# Designing a nanobody against a HigA family antidote protein

The target was an addiction module antidote protein of the HigA family, from Bacteroidales.

Target sequence: MNELTAYIPTHPGAVIKEELEYRQISQKKFAELVSMPYSMLNEILNGKRPVSAEFALSVEAALGISADLLGRMQTRYNFTLARKDQKTLARLDAIRNICASLL

Starting nanobody, numbered sequentially along the chain: DVQLVESGGGLVQPGGSLRLSCAASGRTDSIAYMGWFRQAPGKAREFVVAIRIKSTPYDAVSLEGRFTISRDNAKNTVYLQINSLRPEDTAVYYCASANSRSFAALTSPSGIDYWGQGTLVTVSS

Predicted starting complex, target first:
Amino acid sequence: MNELTAYIPTHPGAVIKEELEYRQISQKKFAELVSMPYSMLNEILNGKRPVSAEFALSVEAALGISADLLGRMQTRYNFTLARKDQKTLARLDAIRNICASLL
Amino acid sequence: DVQLVESGGGLVQPGGSLRLSCAASGRTDSIAYMGWFRQAPGKAREFVVAIRIKSTPYDAVSLEGRFTISRDNAKNTVYLQINSLRPEDTAVYYCASANSRSFAALTSPSGIDYWGQGTLVTVSS
């Protein structure tokens, strides 16, 4: 039993995907609706591509999901993953060391 | 129908933490999600966090990492943990429930079926 595992925030694409499933709108149909290539939409809905502001506004217009919320979710997702990335952590330590020596 | 009872509000210092609870009673079998909204003086009621009551790949949706939601598996009770409190977090916090499984219901007060009475959280120095 390991109920306290590393938290990964919800990618906003996942909630858009769930809404489409709930309304029984296929991803192919929705891609046509928002004038987006199906493969690009699929990547967004599977968390492989970020939700842009323009796409978030299209989703708001089509599905009523707040574009502001989608944008905030994407930002939180990006920072949470970046803050856990070991290459990023190492680079930030190097930056801090350089800047500390310049003071 | 559904009754939502909040508790845990109060006066806290900046940087502190607070845990709010919300117990649901009545016809709770149709609840699809529970969550929290807040309303600061002179502002619109805004979404804070929600958790889906039924099984899904994604149990909770949160606006900020400082807000986390959990539930008691044995009860229709959810908890809002607020960390690193700031003066701008001062607001009346409302428990909310919705029977709709639409995600749009999570982001708009108009999608909410039942509200609690609200509990005041005041953050002051």

Every structure and binding effect described here was predicted by computation, not measured.

## Step 1

What mutating the binder's arginine 52 to asparagine, serine 100 to asparagine and alanine 104 to proline did, basically, was reduce predicted binding. In the baseline, the best design so far, Arg52 formed a salt bridge with target Glu18, Ser100 grazed target Tyr22 and Ala104 rested against target Gly64. The variant could not be placed reliably. Neutral asparagine cannot replace a salt bridge, but any of the mutations could have contributed.

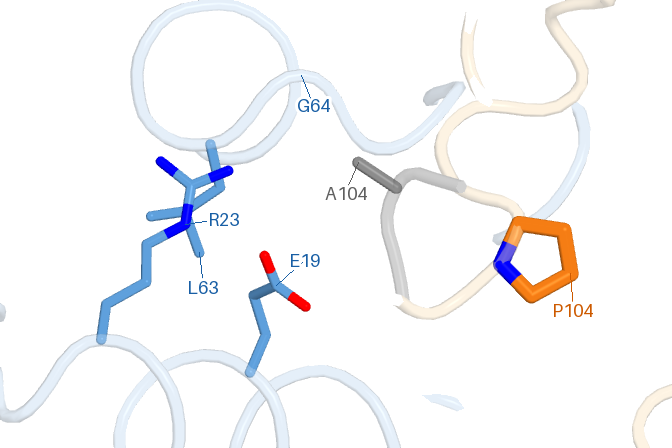
Alanine 104 to proline, laid onto the earlier pose near target Glu19, Arg23, Leu63 and Gly64, with the old side chain gray, the new one orange and target residues blue. These views use one predicted model apiece and draw its polar contacts as dashes; the description keeps to bonds found in a majority of the models.

## Step 2

With serine 100 to proline, serine 102 to aspartate and phenylalanine 103 to asparagine, predicted binding was worse, and no dependable pose emerged. In CDR3, Ser102 had hydrogen-bonded to target Glu19, while Phe103 lay against target Val15, Ile65 and Leu69. Putting an acid beside a glutamate and a polar amide on a hydrophobic patch were both plausible liabilities.

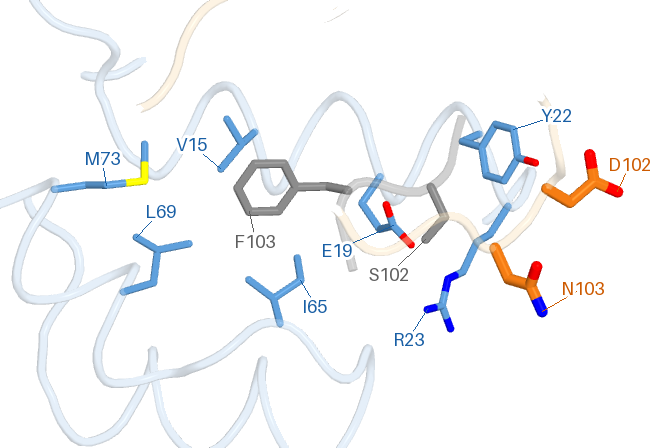
Phenylalanine 103 to asparagine and serine 102 to aspartate, laid onto the earlier pose near target Val15, Glu19, Ile65 and Leu69.

## Step 3

Predicted affinity after lysine 54 to serine: essentially unchanged. Neither side chain at this CDR2 position made lasting contact with the target. Binder Tyr58 lost its packing against target Thr10, apparently at little cost, and the starting design remained the baseline.

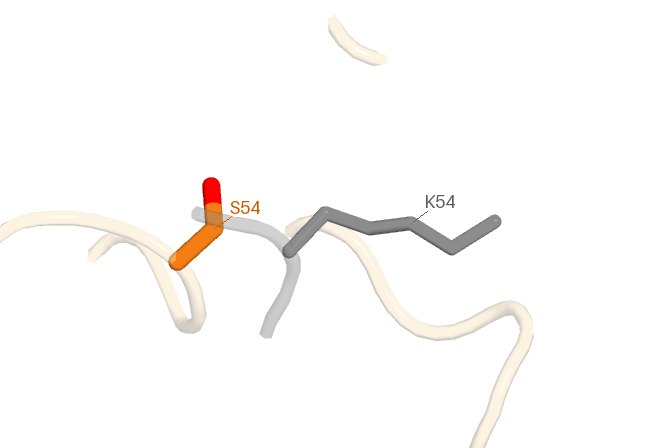
Lysine 54 to serine, with no target residue close enough to draw.

## Step 4

The tyrosine 58 to alanine variant showed no real change in computed affinity. The CDR2 ring had leaned on target Thr10 and Ala14. Alanine instead met target Leu4 and Ala6, while binder Ser70 picked up target Glu3 and Thr5. These contacts with the target's N-terminal stretch may have offset the missing ring, but the mutation was not kept.

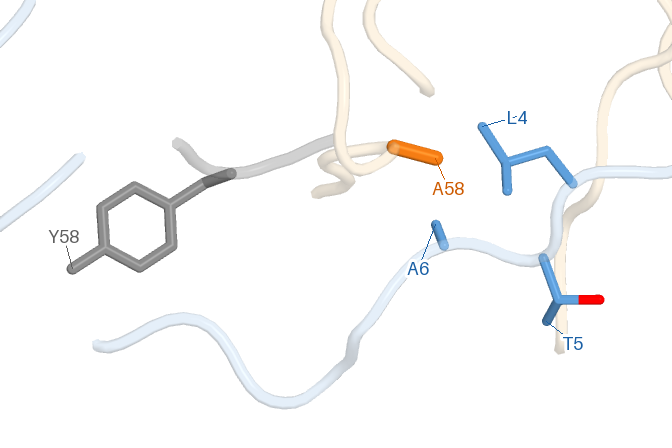
Tyrosine 58 to alanine, with the old binder laid onto the new pose near target Leu4, Thr5 and Ala6.

## Step 5

What isoleucine 53 to leucine did was leave predicted binding about where it was. Neither residue engaged the target. Nearby, binder Tyr58 let go of target Thr10 and Ala14, and binder Asp59 approached the like-charged target Glu18. Neither shift registered in the outcome, and the baseline stood.

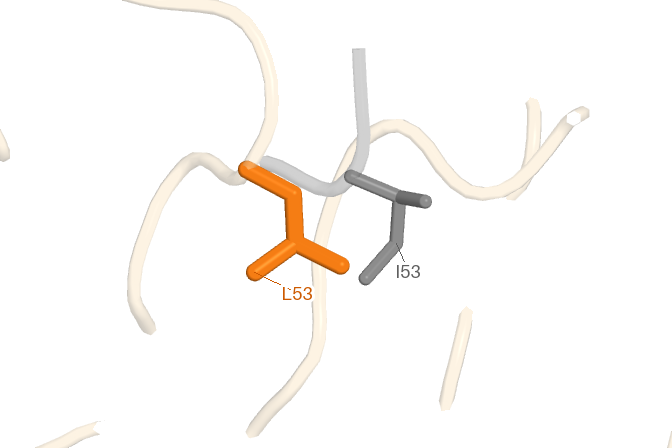
Isoleucine 53 to leucine, with no target residue near enough to show.

## Step 6

Under lysine 54 to serine, serine 100 to valine and arginine 101 to proline, modelled binding was better. Val100 packed against target Tyr22, which serine had only brushed. Pro101 kept arginine's contact with that ring and added target Glu18. Binder Tyr33 also gained a hydrogen bond to Glu18, while Tyr58 left target Ala14.

Ser54 still made no steady contact and had been neutral alone, so the CDR3 pair was the likelier cause. Compact nonpolar side chains suit an aromatic face, and proline may have steadied the loop. This variant became the baseline.

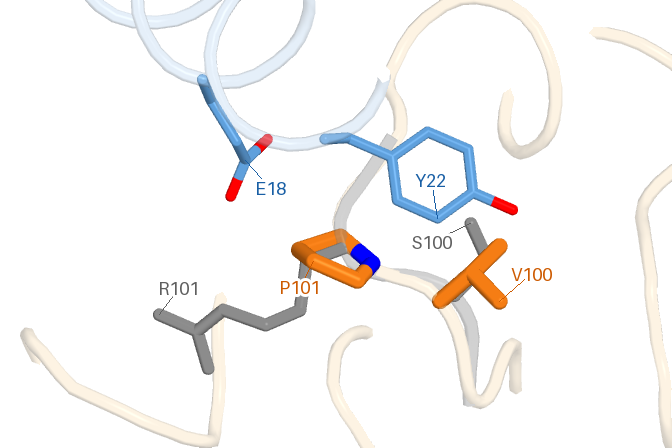
Arginine 101 to proline and serine 100 to valine, with the old binder laid onto the new pose beside target Glu18 and Tyr22.

## Step 7

Expected affinity after proline 57 to threonine, valine 100 to arginine and proline 101 to tryptophan: sharply reduced. Pro57 had no regular partner on the target, but Val100 and Pro101 had both lain against target Tyr22. Their much larger replacements may not have fitted there, although the modelled complex was too uncertain to tell.

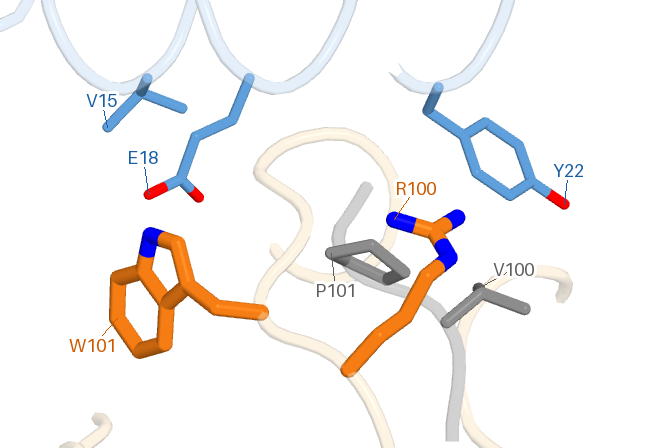
Proline 101 to tryptophan and valine 100 to arginine, near target Val15, Glu18 and Tyr22.

## Step 8

The variant with tyrosine 33 to aspartate, aspartate 59 to asparagine and proline 101 to tyrosine showed a large loss in predicted affinity and had no convincing pose. Tyr33, in CDR1, had hydrogen-bonded to target Glu18, which Pro101 also touched, and Asp59 had hydrogen-bonded to target Thr10. Aspartate at 33 would bring negative charge toward Glu18, one possible cause among several.

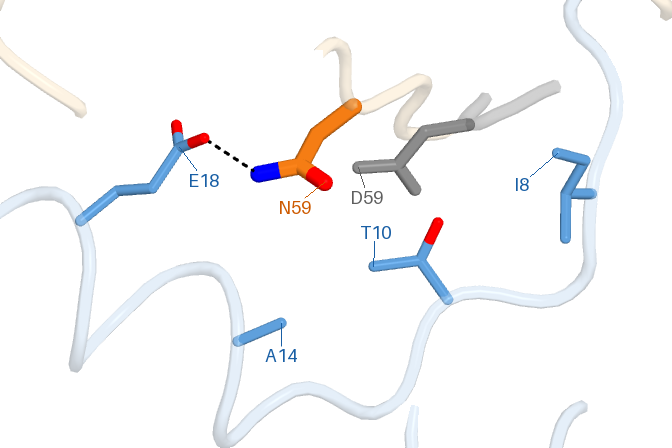
Aspartate 59 to asparagine, near target Ile8, Thr10, Ala14 and Glu18.

## Step 9

What isoleucine 51 to leucine, aspartate 59 to arginine and serine 102 to isoleucine did was cut predicted binding severely. Ile51 had made no persistent contact, whereas Asp59 and Ser102 had hydrogen-bonded to target Thr10 and Glu19, respectively. No trustworthy pose remained. Arginine reverses the charge at 59 and isoleucine has no hydroxyl, so both bonds were probably at risk.

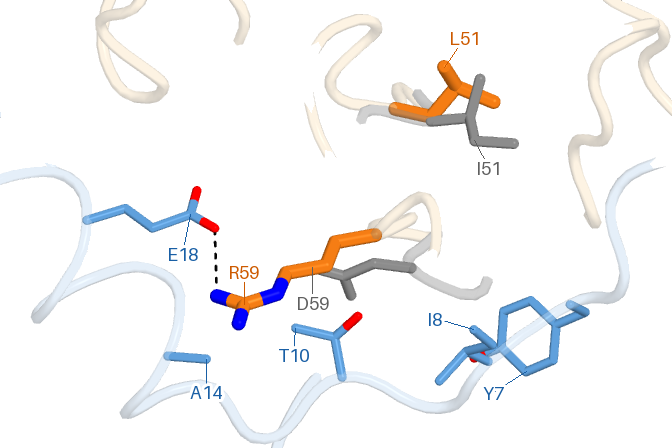
Aspartate 59 to arginine and isoleucine 51 to leucine, near target Tyr7, Thr10 and Glu18.

## Step 10

With tyrosine 33 to histidine, proline 57 to isoleucine and proline 101 to methionine, computed binding was far worse, and the binder's placement was uncertain. Pro57 had stood clear of the target, but Tyr33 and Pro101 had both contacted target Glu18. Histidine may have been too short for tyrosine's hydrogen bond, and methionine lacks proline's rigidity.

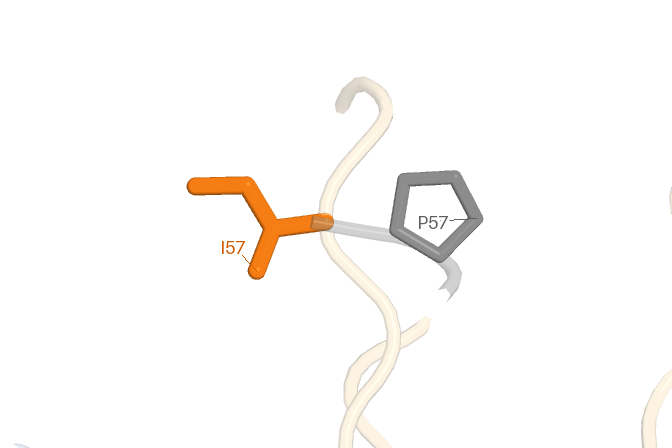
Proline 57 to isoleucine, laid onto the earlier pose, with no target residue in drawing range.

## Step 11

Predicted affinity after proline 57 to alanine, valine 100 to serine and proline 101 to arginine: reduced. Position 57 stayed out of contact. The other two mutations restored the starting residues, which only skimmed target Tyr22, and position 101 lost target Glu18. This supported the reading that Val100 and Pro101 had helped as a pair, though an effect of Ala57 could not be excluded.

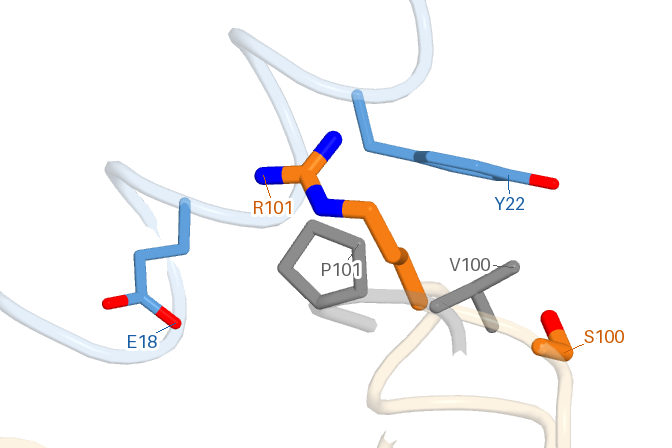
Proline 101 to arginine and valine 100 to serine, beside target Glu18 and Tyr22.

## Step 12

The variant carrying tyrosine 33 to tryptophan, aspartate 59 to tyrosine and alanine 104 to proline showed a loss in modelled affinity and gave no reliable pose. Bulkier rings replaced the hydrogen-bonding partners of target Glu18 and Thr10. In this baseline the Ala104 backbone also bonded to target Glu19, and proline has no amide hydrogen to donate. These effects could not be separated.

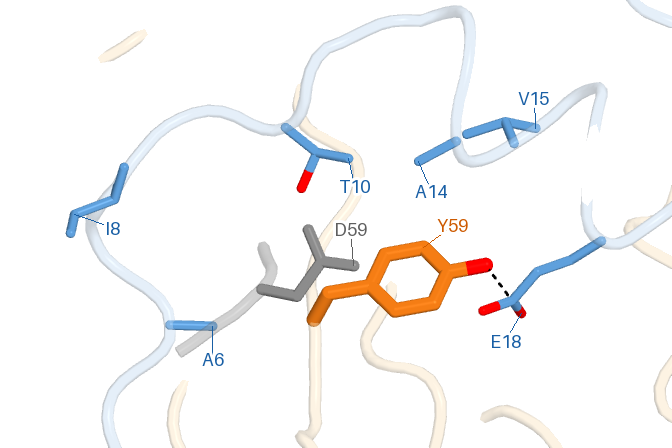
Aspartate 59 to tyrosine, near target Ile8, Thr10, Ala14 and Glu18.

## Step 13

What aspartate 59 to serine did, basically, was weaken predicted binding. Aspartate had both hydrogen-bonded to and nestled against target Thr10, while serine held no steady contact. As a lone mutation, this showed that Asp59 itself mattered in the model. Its carboxylate probably had the right reach and accepting character for the threonine.

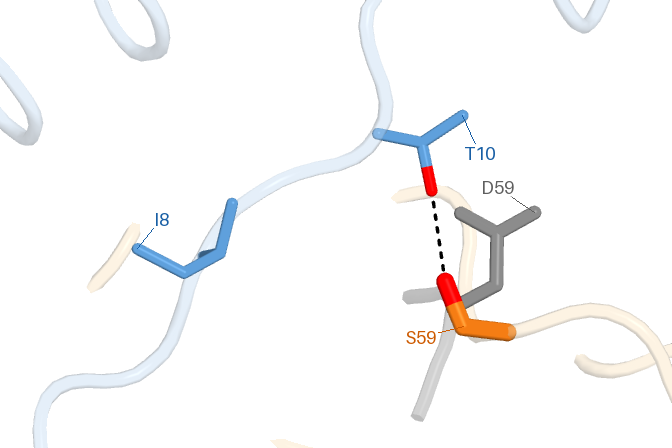
Aspartate 59 to serine, beside target Ile8 and Thr10.

## Step 14

Under isoleucine 51 to valine, proline 101 to aspartate and phenylalanine 103 to tyrosine, predicted binding was much worse, with no credible pose. Ile51 had lacked a steady partner. Pro101 had touched target Glu18, an awkward neighbor for aspartate. Phe103 had sat among target Val15, Ile65 and Met73, where an added hydroxyl might be costly to bury.

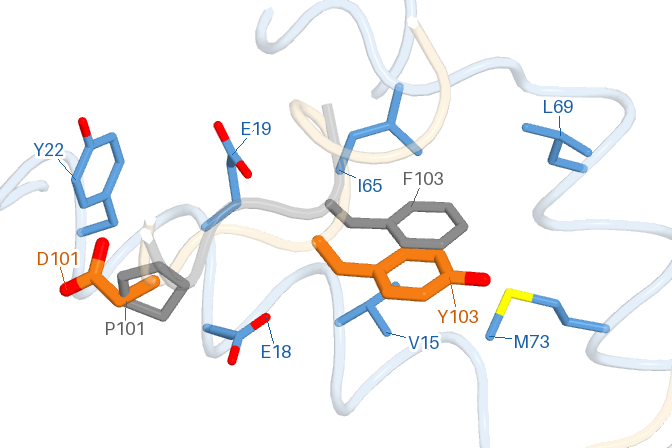
Phenylalanine 103 to tyrosine and proline 101 to aspartate, laid onto the earlier pose near target Val15, Glu18, Ile65 and Met73.

## Step 15

Computed affinity after alanine 98 to leucine: greatly improved. Neither residue made sustained contact with the target, so the contacts did not explain the result. Position 98 lies near the base of CDR3, where a larger hydrophobic side chain might brace the loop, but that was conjecture. Leu98 was carried into the new baseline.

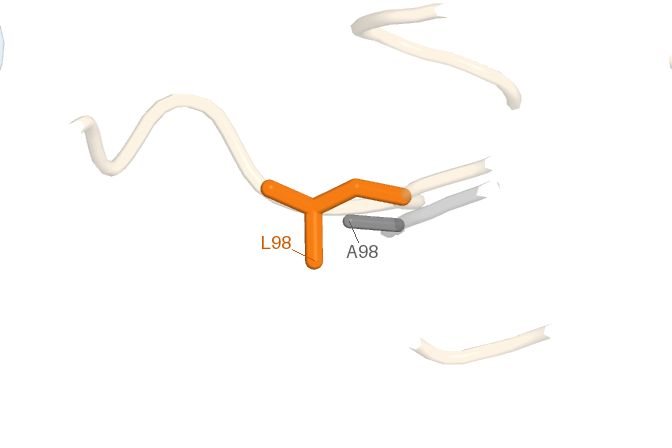
Alanine 98 to leucine, with no target residue close enough to draw.

## Step 16

The variant with alanine 32 to proline, isoleucine 53 to leucine and asparagine 99 to lysine showed a gain in predicted affinity. None of these positions engaged the target before or after. However, binder Ser54 gained a hydrogen bond to target Glu18, and Arg52 and Asp59 settled against target Thr10. Framework residues Arg19, Arg71 and Tyr79 gave up contacts with target Glu3 and Leu4.

The benefit was presumably indirect, perhaps through a better-seated CDR2. Leu53 had been neutral alone on the starting design, and no single mutation could be credited. All three joined the baseline.

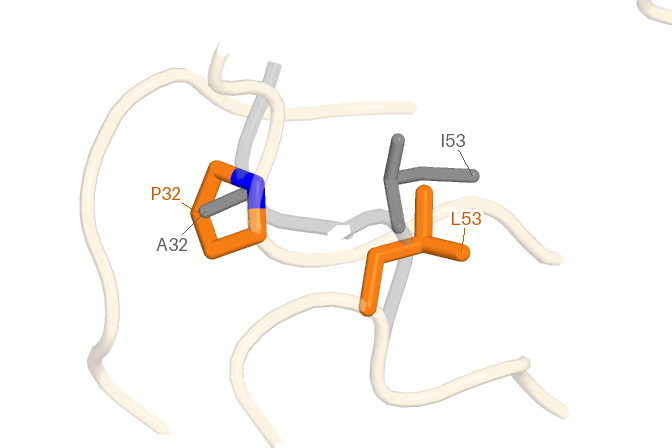
Alanine 32 to proline and isoleucine 53 to leucine, with no target residue near enough to show.

## Step 17

What arginine 52 to tyrosine, aspartate 59 to leucine and phenylalanine 103 to aspartate did was lower predicted binding drastically, leaving the pose unresolved. The mutations removed the groups behind the salt bridge to target Glu18 and the hydrogen bond to target Thr10. They also offered a charge to target Val15, Ile65 and Met73. Any of these could have hurt.

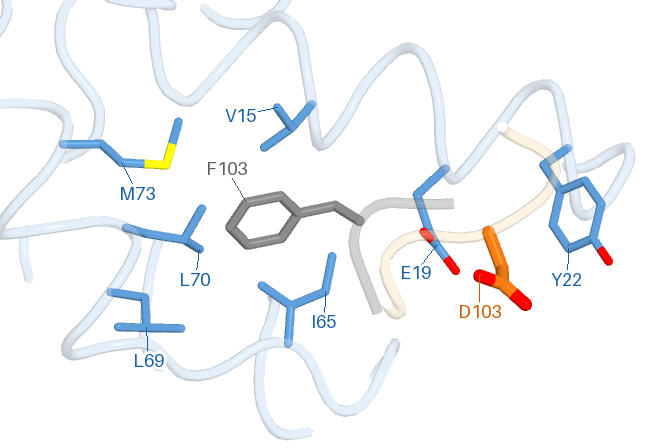
Phenylalanine 103 to aspartate, laid onto the earlier pose near target Val15, Ile65, Leu69 and Met73.

## The final design and what the target wants

The best design came from step 16, had a confidently modelled interface and was predicted to bind far better than the start. It carried the mutations to Pro32, Leu53, Ser54, Leu98, Lys99, Val100 and Pro101.

Final sequence: DVQLVESGGGLVQPGGSLRLSCAASGRTDSIPYMGWFRQAPGKAREFVVAIRLSSTPYDAVSLEGRFTISRDNAKNTVYLQINSLRPEDTAVYYCASLKVPSFAALTSPSGIDYWGQGTLVTVSS

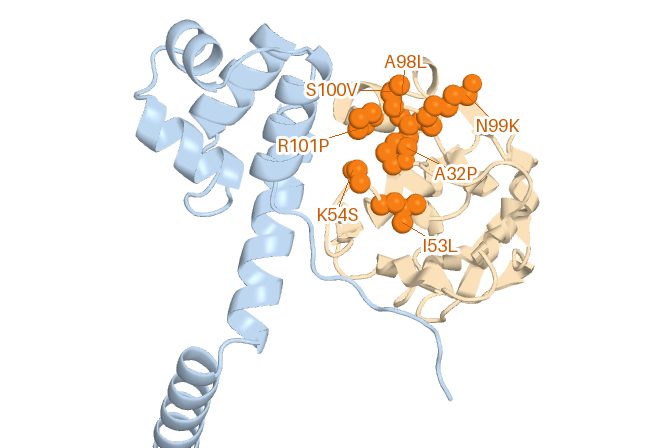
The whole final complex, with the target pale blue, the binder pale orange and side chains that differ from the start as orange spheres.

The predictions favored a binder that met the target's helical glutamates with hydrogen-bond donors and positive charge. Binder Arg52, Tyr33 and Ser54 served target Glu18, while Ser102 and the backbone of residues 103 and 104 served Glu19. Target Thr10 was best matched by binder Asp59, supported by the backbone of Ala60 and Val61.

The nonpolar surfaces favored compact Val100 and Pro101 against target Tyr22, and Phe103 against target Val15, Ile65 and Met73. Binder Leu63 and Thr107 covered target Leu69. Away from the interface, leucine was strongly preferred to alanine at binder position 98, whereas contacts with the target's N-terminal stretch shifted without an evident cost.

The predictions argued against replacing binder Asp59. More tentatively, since these mutations came only in combination, they disfavored acids facing the target's glutamates, bulky residues at 100 and 101, polar groups at 103, proline at 104 and the loss of Arg52 or Tyr33.